The target was an NTF2 domain-containing protein from Dothideomycetidae.

Target sequence: MADHTPASEKPSHVLSDTDRTRISANVAQTFLETYHDALLSNRSTLASFYHPTIPSPTPNRTIPLISYNGTLLHSGEDFQNAYESMPYTYHEVQSMNASIINPCLDPGKSRTKGEAERNCSVAVQVSGFVRLNERKEGEMRGFAESFVLVPSSEEVRGRAGAGRGRDWVAVSQCFRWVV

Starting minibinder sequence: MSDFLKDFLKKNPIAKNQYEVLKKKYGKYMDHPKAQKVLEDHFKKQGDNLTSASLFQLKKMIKKVVEELQ

All structures were computed, and the effect of each mutation was inferred from those predictions rather than measured.

The first mutant, L50T/K60Y, was predicted to bind far more weakly than the starting design. Binder L50, in a loop, had only grazed target T21, and K60, in helix 4, had lightly touched target V93 and Q94. The mutant could not be placed reliably on the target, and such slight original contacts did not explain the loss.

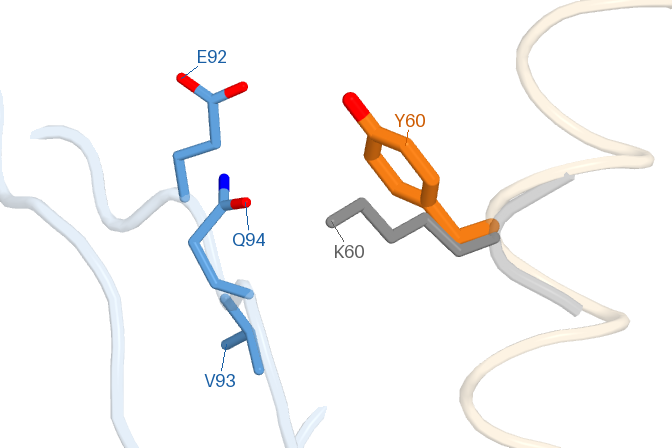
K60Y overlaid on the earlier pose near target E92, V93 and Q94, with the old side chain gray, the new one orange and target residues blue. The close-ups each come from a single predicted structure, whose polar contacts are dashed; the text counts only contacts that most of the models share.

I14T/Q57W greatly decreased predicted affinity. Binder I14, in helix 2, had rested against target T18 and T21, while Q57, in helix 4, had hydrogen-bonded to the backbone of target Q94. No dependable complex emerged, perhaps because threonine offered less nonpolar surface or because tryptophan could not reproduce the hydrogen bond.

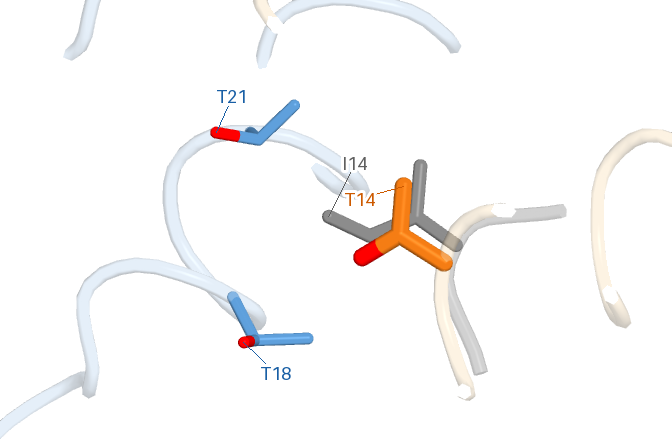
I14T beside target T18 and T21.

S52T/K59R, both in helix 4, was predicted to strengthen binding and became the best design so far. Like the serine, binder T52 lay against target A25 and A98 and hydrogen-bonded to the A98 backbone, but it also contacted T21 and hydrogen-bonded to N97. Binder R59 kept the lysine's salt bridge to target E33 and added packing and a hydrogen bond with Q29. Threonine's extra methyl group and arginine's broader hydrogen-bonding group could each have contributed.

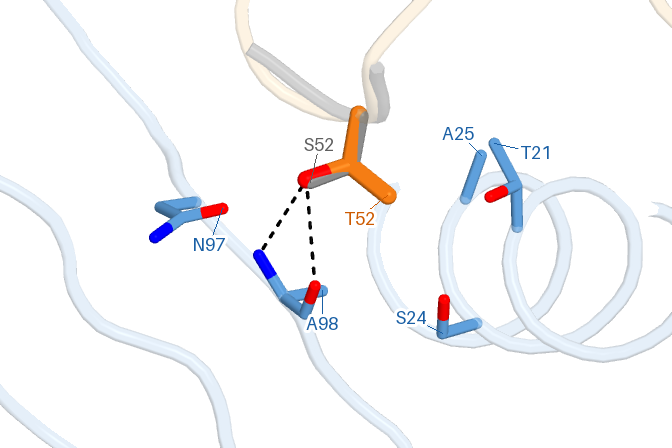
S52T among target T21, S24, A25, N97 and A98.

Added to this design, N17F/Q18R was predicted to destabilize the complex severely. In helix 2, binder N17 had leaned on target R22 and hydrogen-bonded to N26, while Q18 had brushed target Q29. The mutant's position was uncertain, but phenylalanine could not have kept that hydrogen bond, and a new arginine near target R22 may have been repelled.

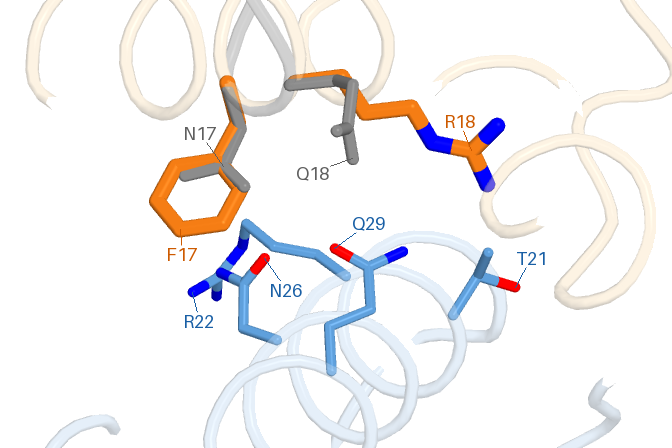
N17F/Q18R overlaid on the earlier pose, with target T21, R22, N26 and Q29.

Predicted affinity was also much lower for N17T/T51L, which had no well-defined binding mode. Threonine, though polar, may have been too short to reach target N26 as binder N17 had. Binder T51, in a loop, had only skimmed target T21, so the leucine's role was unclear.

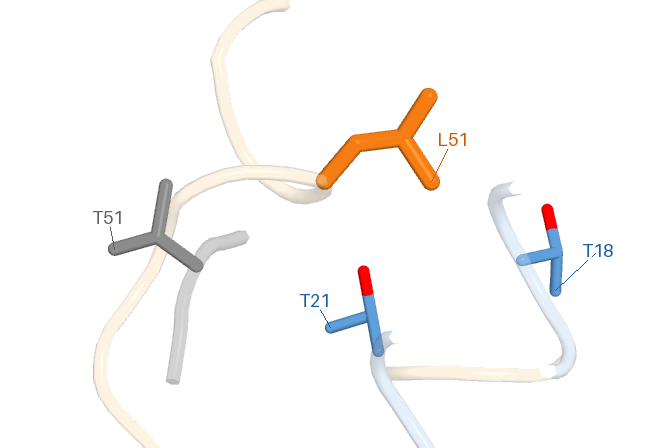
T51L superimposed on the earlier pose near target T18 and T21.

F56T/Q57L was predicted to weaken binding greatly. Binder F56, in helix 4, had lain across the target strand residues V93, S95 and M96, next to the hydrogen bond from binder Q57 to the target Q94 backbone. No reliable arrangement was found, plausibly because threonine covered less of the strand than an aromatic ring and leucine's side chain could not hydrogen-bond.

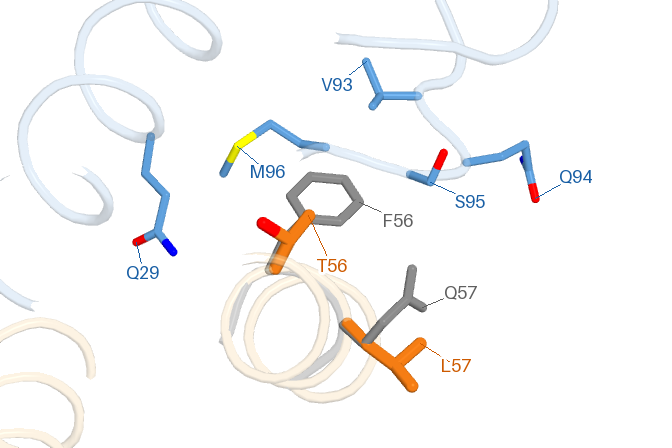
F56T/Q57L overlaid on the earlier pose, with target Q29 and V93 to M96.

With I14Q/F56V, predicted affinity decreased sharply, and the binder's placement became uncertain. The mutations put a polar side chain where binder I14 had met target T18 and T21, and a small one where F56 had covered the target strand. Nonpolar packing may therefore have suffered on both helices at once.

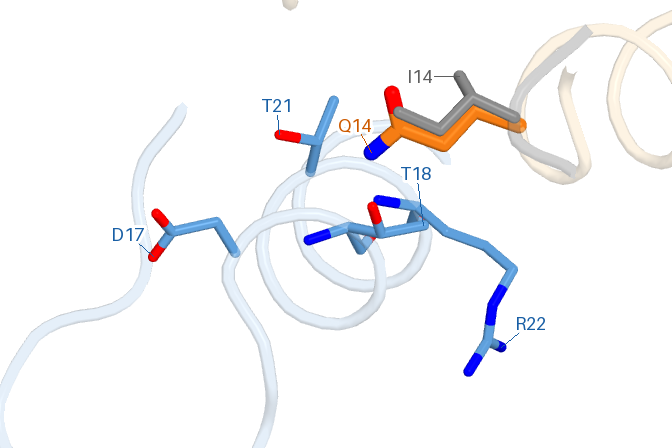
I14Q superimposed on the earlier pose beside target D17, T18, T21 and R22.

F56L/Q57Y gave far weaker predicted binding and no trustworthy model of the complex. Leucine kept binder position 56 hydrophobic but lacked the flat ring that had covered target V93, S95 and M96. Tyrosine may also have been too bulky and rigid to replace glutamine at the target Q94 backbone.

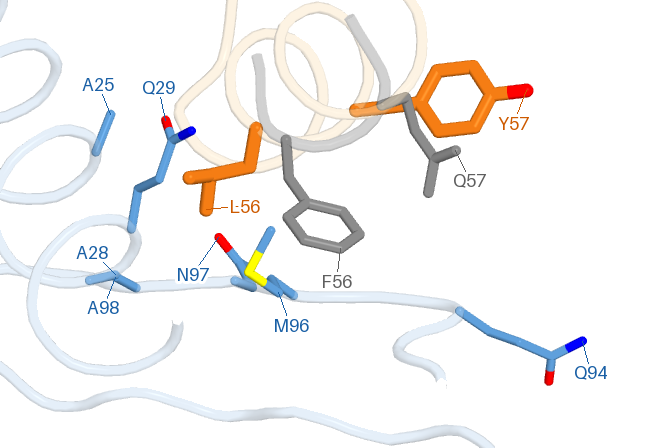
F56L/Q57Y with target A25, A28, Q29, Q94 and M96 to A98.

N17H/F56L was predicted to destabilize the complex greatly, and its new contacts could not be assigned. The ring against the target strand was again absent, and histidine may have fitted poorly where binder N17 had met target R22 and N26. The two effects could not be separated.

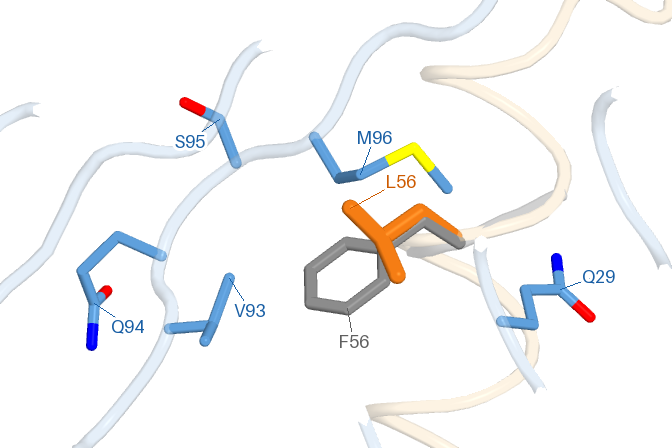
F56L overlaid on the earlier pose near target Q29 and V93 to M96.

For F56M/K60L, predicted affinity was far lower, with no settled binding geometry. In the best design so far, binder K60 had hydrogen-bonded to target Q94, which a leucine side chain could not do. Methionine approached phenylalanine in size, but its flexible chain may have been a poor substitute for a rigid ring on the strand.

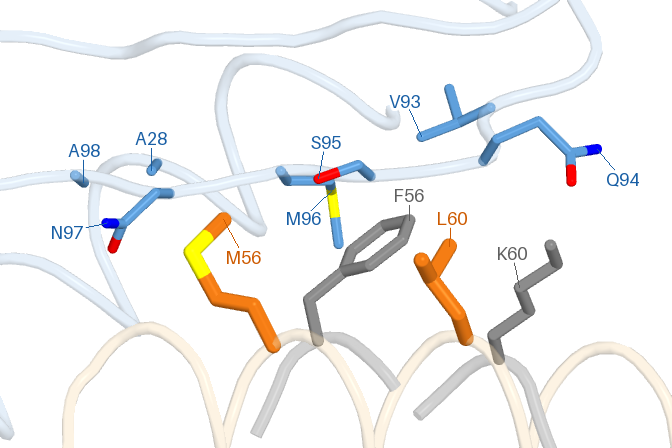
F56M/K60L with target A28 and V93 to A98.

N17D/H42F greatly increased predicted affinity and became the best design so far. Binder D17 kept the asparagine's contact with target R22 and its hydrogen bond to N26, and neighbouring binder Q18 gained a hydrogen bond to N26. A negative charge plausibly suited the site beside R22, although no salt bridge was modelled. Binder position 42, in helix 3, made no consistent target contact as either residue. Phenylalanine there might have acted through the binder's own fold, so neither mutation could be credited alone.

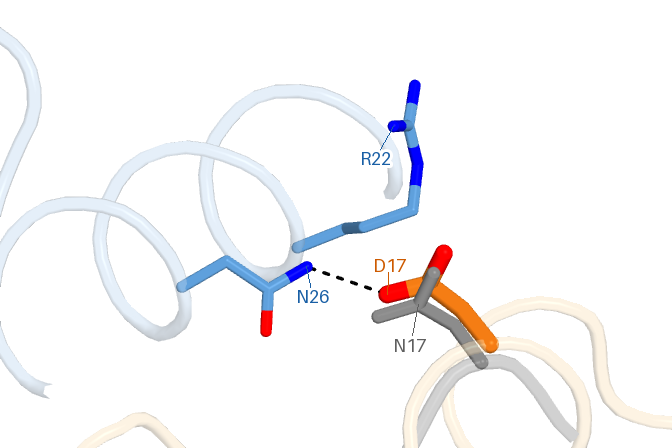
N17D beside target R22 and N26.

On this new background, A53S/R59N was predicted to weaken binding. Binder N59 still hydrogen-bonded to target Q29 but lost the arginine's packing against it, and the bond from binder Q18 to target N26 disappeared. In helix 4, binder A53 had grazed target M96 and N97, whereas S53 grazed only M96. The shorter side chain at position 59 offered a plausible explanation.

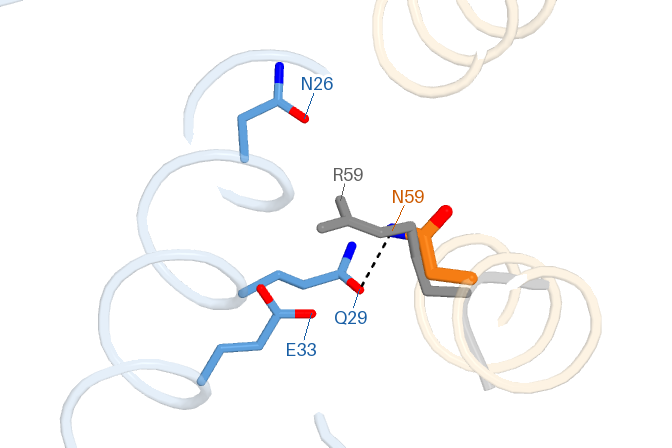
R59N with target N26, Q29 and E33.

L50Y/A53S lowered predicted affinity. Binder Y50 brushed target T21 as the leucine had, and S53 kept the alanine's faint contacts with target M96 and N97. Binder F56 even gained contact with target Q29, so the contacts did not account for the decrease.

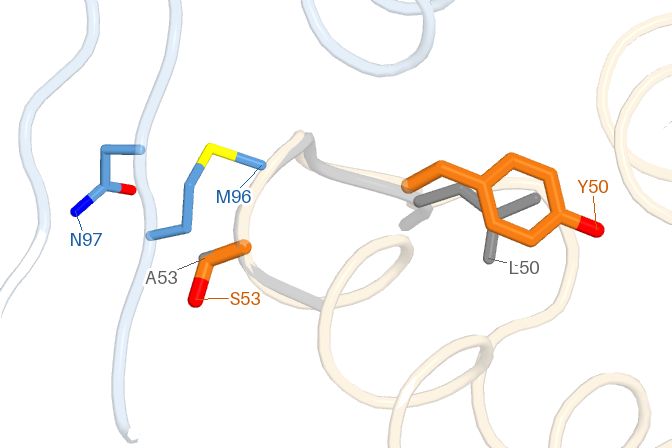
L50Y/A53S with target M96 and N97.

Predicted binding was weaker for Q18M/T52S. Binder M18 only skimmed target N26, to which the glutamine had hydrogen-bonded. Binder S52 kept the contacts with target A25 and A98 and made a hydrogen bond to N97 that T52 lacked in this background, but it no longer reached T21. Losing either the amide at position 18 or the methyl group at position 52 could have been responsible.

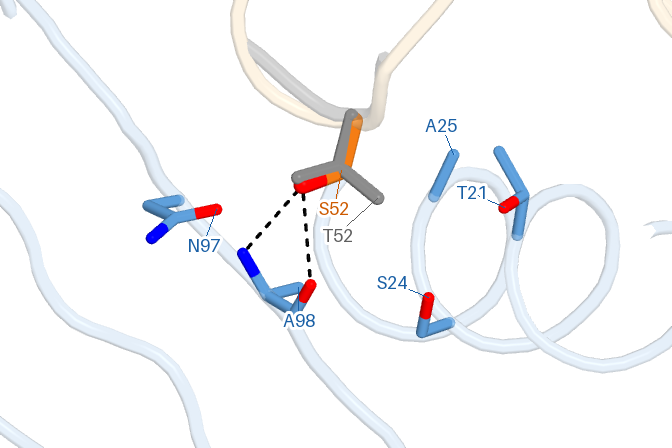
T52S among target T21, S24, A25, N97 and A98.

D7E/A53S left predicted affinity essentially unchanged and was not carried forward. Binder position 7, in helix 1, had no persistent target contact before or after, and S53 touched target M96 and N97 as lightly as alanine had. This apparent tolerance of A53S suggested that R59N and L50Y had caused the decreases seen when they were paired with it.

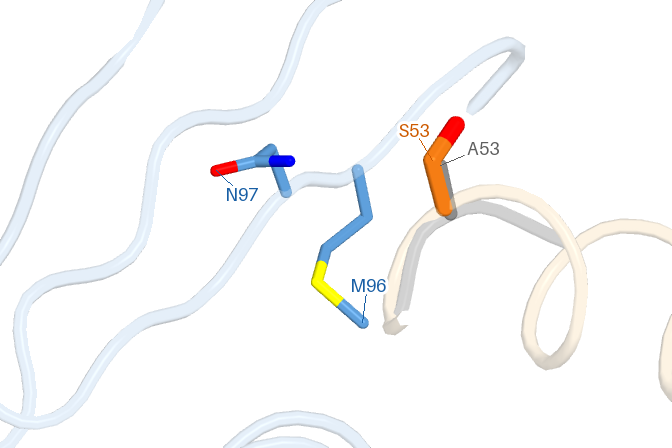
A53S beside target M96 and N97.

Q18D/R59W was predicted to destabilize the complex severely, leaving no reliable placement. Binder Q18 had hydrogen-bonded to target N26, and R59 had both lain against and hydrogen-bonded to target Q29. Aspartate may have been too short, and tryptophan too bulky, for this polar face of the target helix.

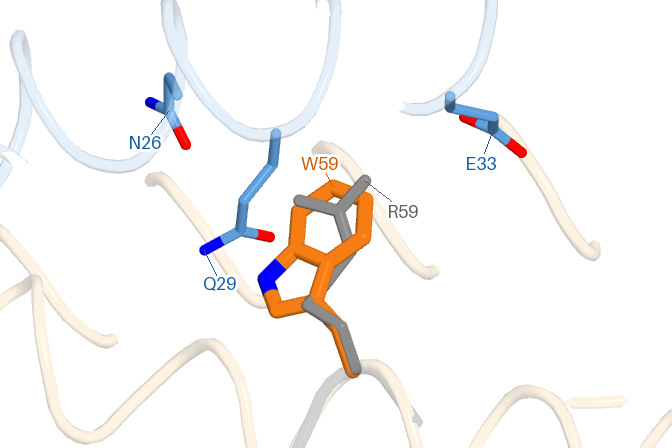
R59W overlaid on the earlier pose near target N26, Q29 and E33.

Predicted affinity decreased with A53I/Q57L. Binder I53 made fuller contact with target N97 than alanine had, but L57 lost the glutamine's hydrogen bond to the target Q94 backbone and scarcely reached that residue. The added packing apparently did not make up for the missing polar contact.

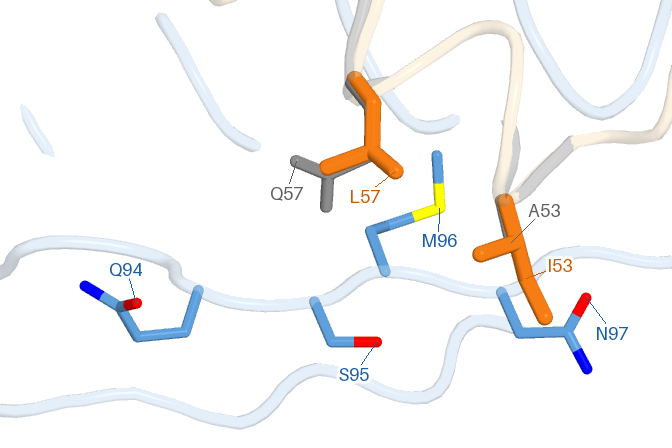
A53I/Q57L along target Q94, S95, M96 and N97.

A53L/F56V was predicted to weaken binding greatly, and its interface could not be modelled with confidence. Valine again removed the ring that had covered target V93, S95 and M96. Leucine at binder position 53 did not compensate and may have crowded target M96 and N97, which alanine had only brushed.

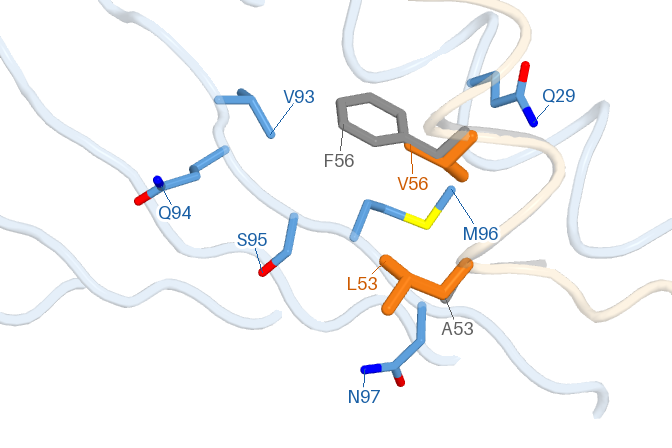
A53L/F56V superimposed on the earlier pose, with target Q29 and V93 to N97.

The best design overall carried N17D/H42F/S52T/K59R. Its predicted affinity was far higher than that of the starting design, and its interface was modelled with confidence.

Final sequence: MSDFLKDFLKKNPIAKDQYEVLKKKYGKYMDHPKAQKVLEDFFKKQGDNLTTASLFQLRKMIKKVVEELQ

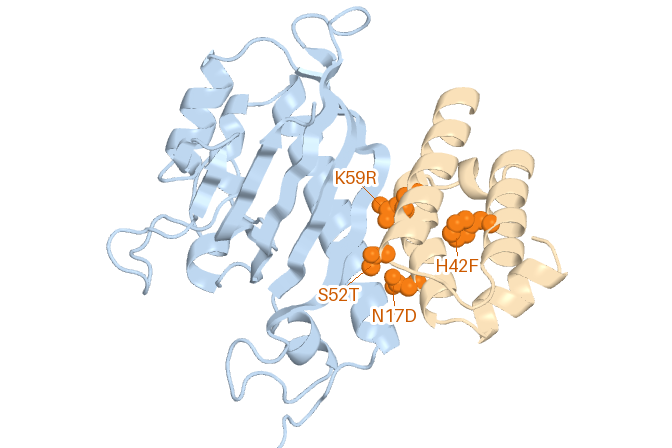
The whole final complex, with the target pale blue, the binder pale orange and the N17D/H42F/S52T/K59R side chains as orange spheres.

Taken together, the predictions favored a binder that used helices 2 and 4 to engage both a helical surface and a strand of the target. On the helical surface, they favored a hydrophobic I14 against target T18 and T21, a short, acidic D17 at target R22 and N26, and the amide of Q18 hydrogen-bonded to N26. Long, basic side chains served farther along, with binder K25 forming a salt bridge to target E33 and R59 engaging target Q29, though no longer E33 in the final model. Binder T52 linked the two regions, contacting target T21 and A25 while hydrogen-bonding to the A98 backbone. Along the strand, the predictions favored an aromatic F56 over target V93, S95 and M96, accompanied by the hydrogen-bonding side chains of Q57 and K60 at the backbones of target Q94 and V93, respectively. Binder F42 was retained outside the interface, with its own contribution unresolved.

The predictions disfavored every mutant that replaced binder F56, even with another hydrophobic residue, as well as those with polar residues at position 14 or with phenylalanine, threonine or histidine at position 17. They also disfavored mutants that replaced Q18 or R59, or that put nonpolar or aromatic side chains at positions 57 and 60. Both mutants that altered L50 had lower predicted affinity despite its marginal contact. Because all mutations were made in pairs, these preferences at single positions remained inferences.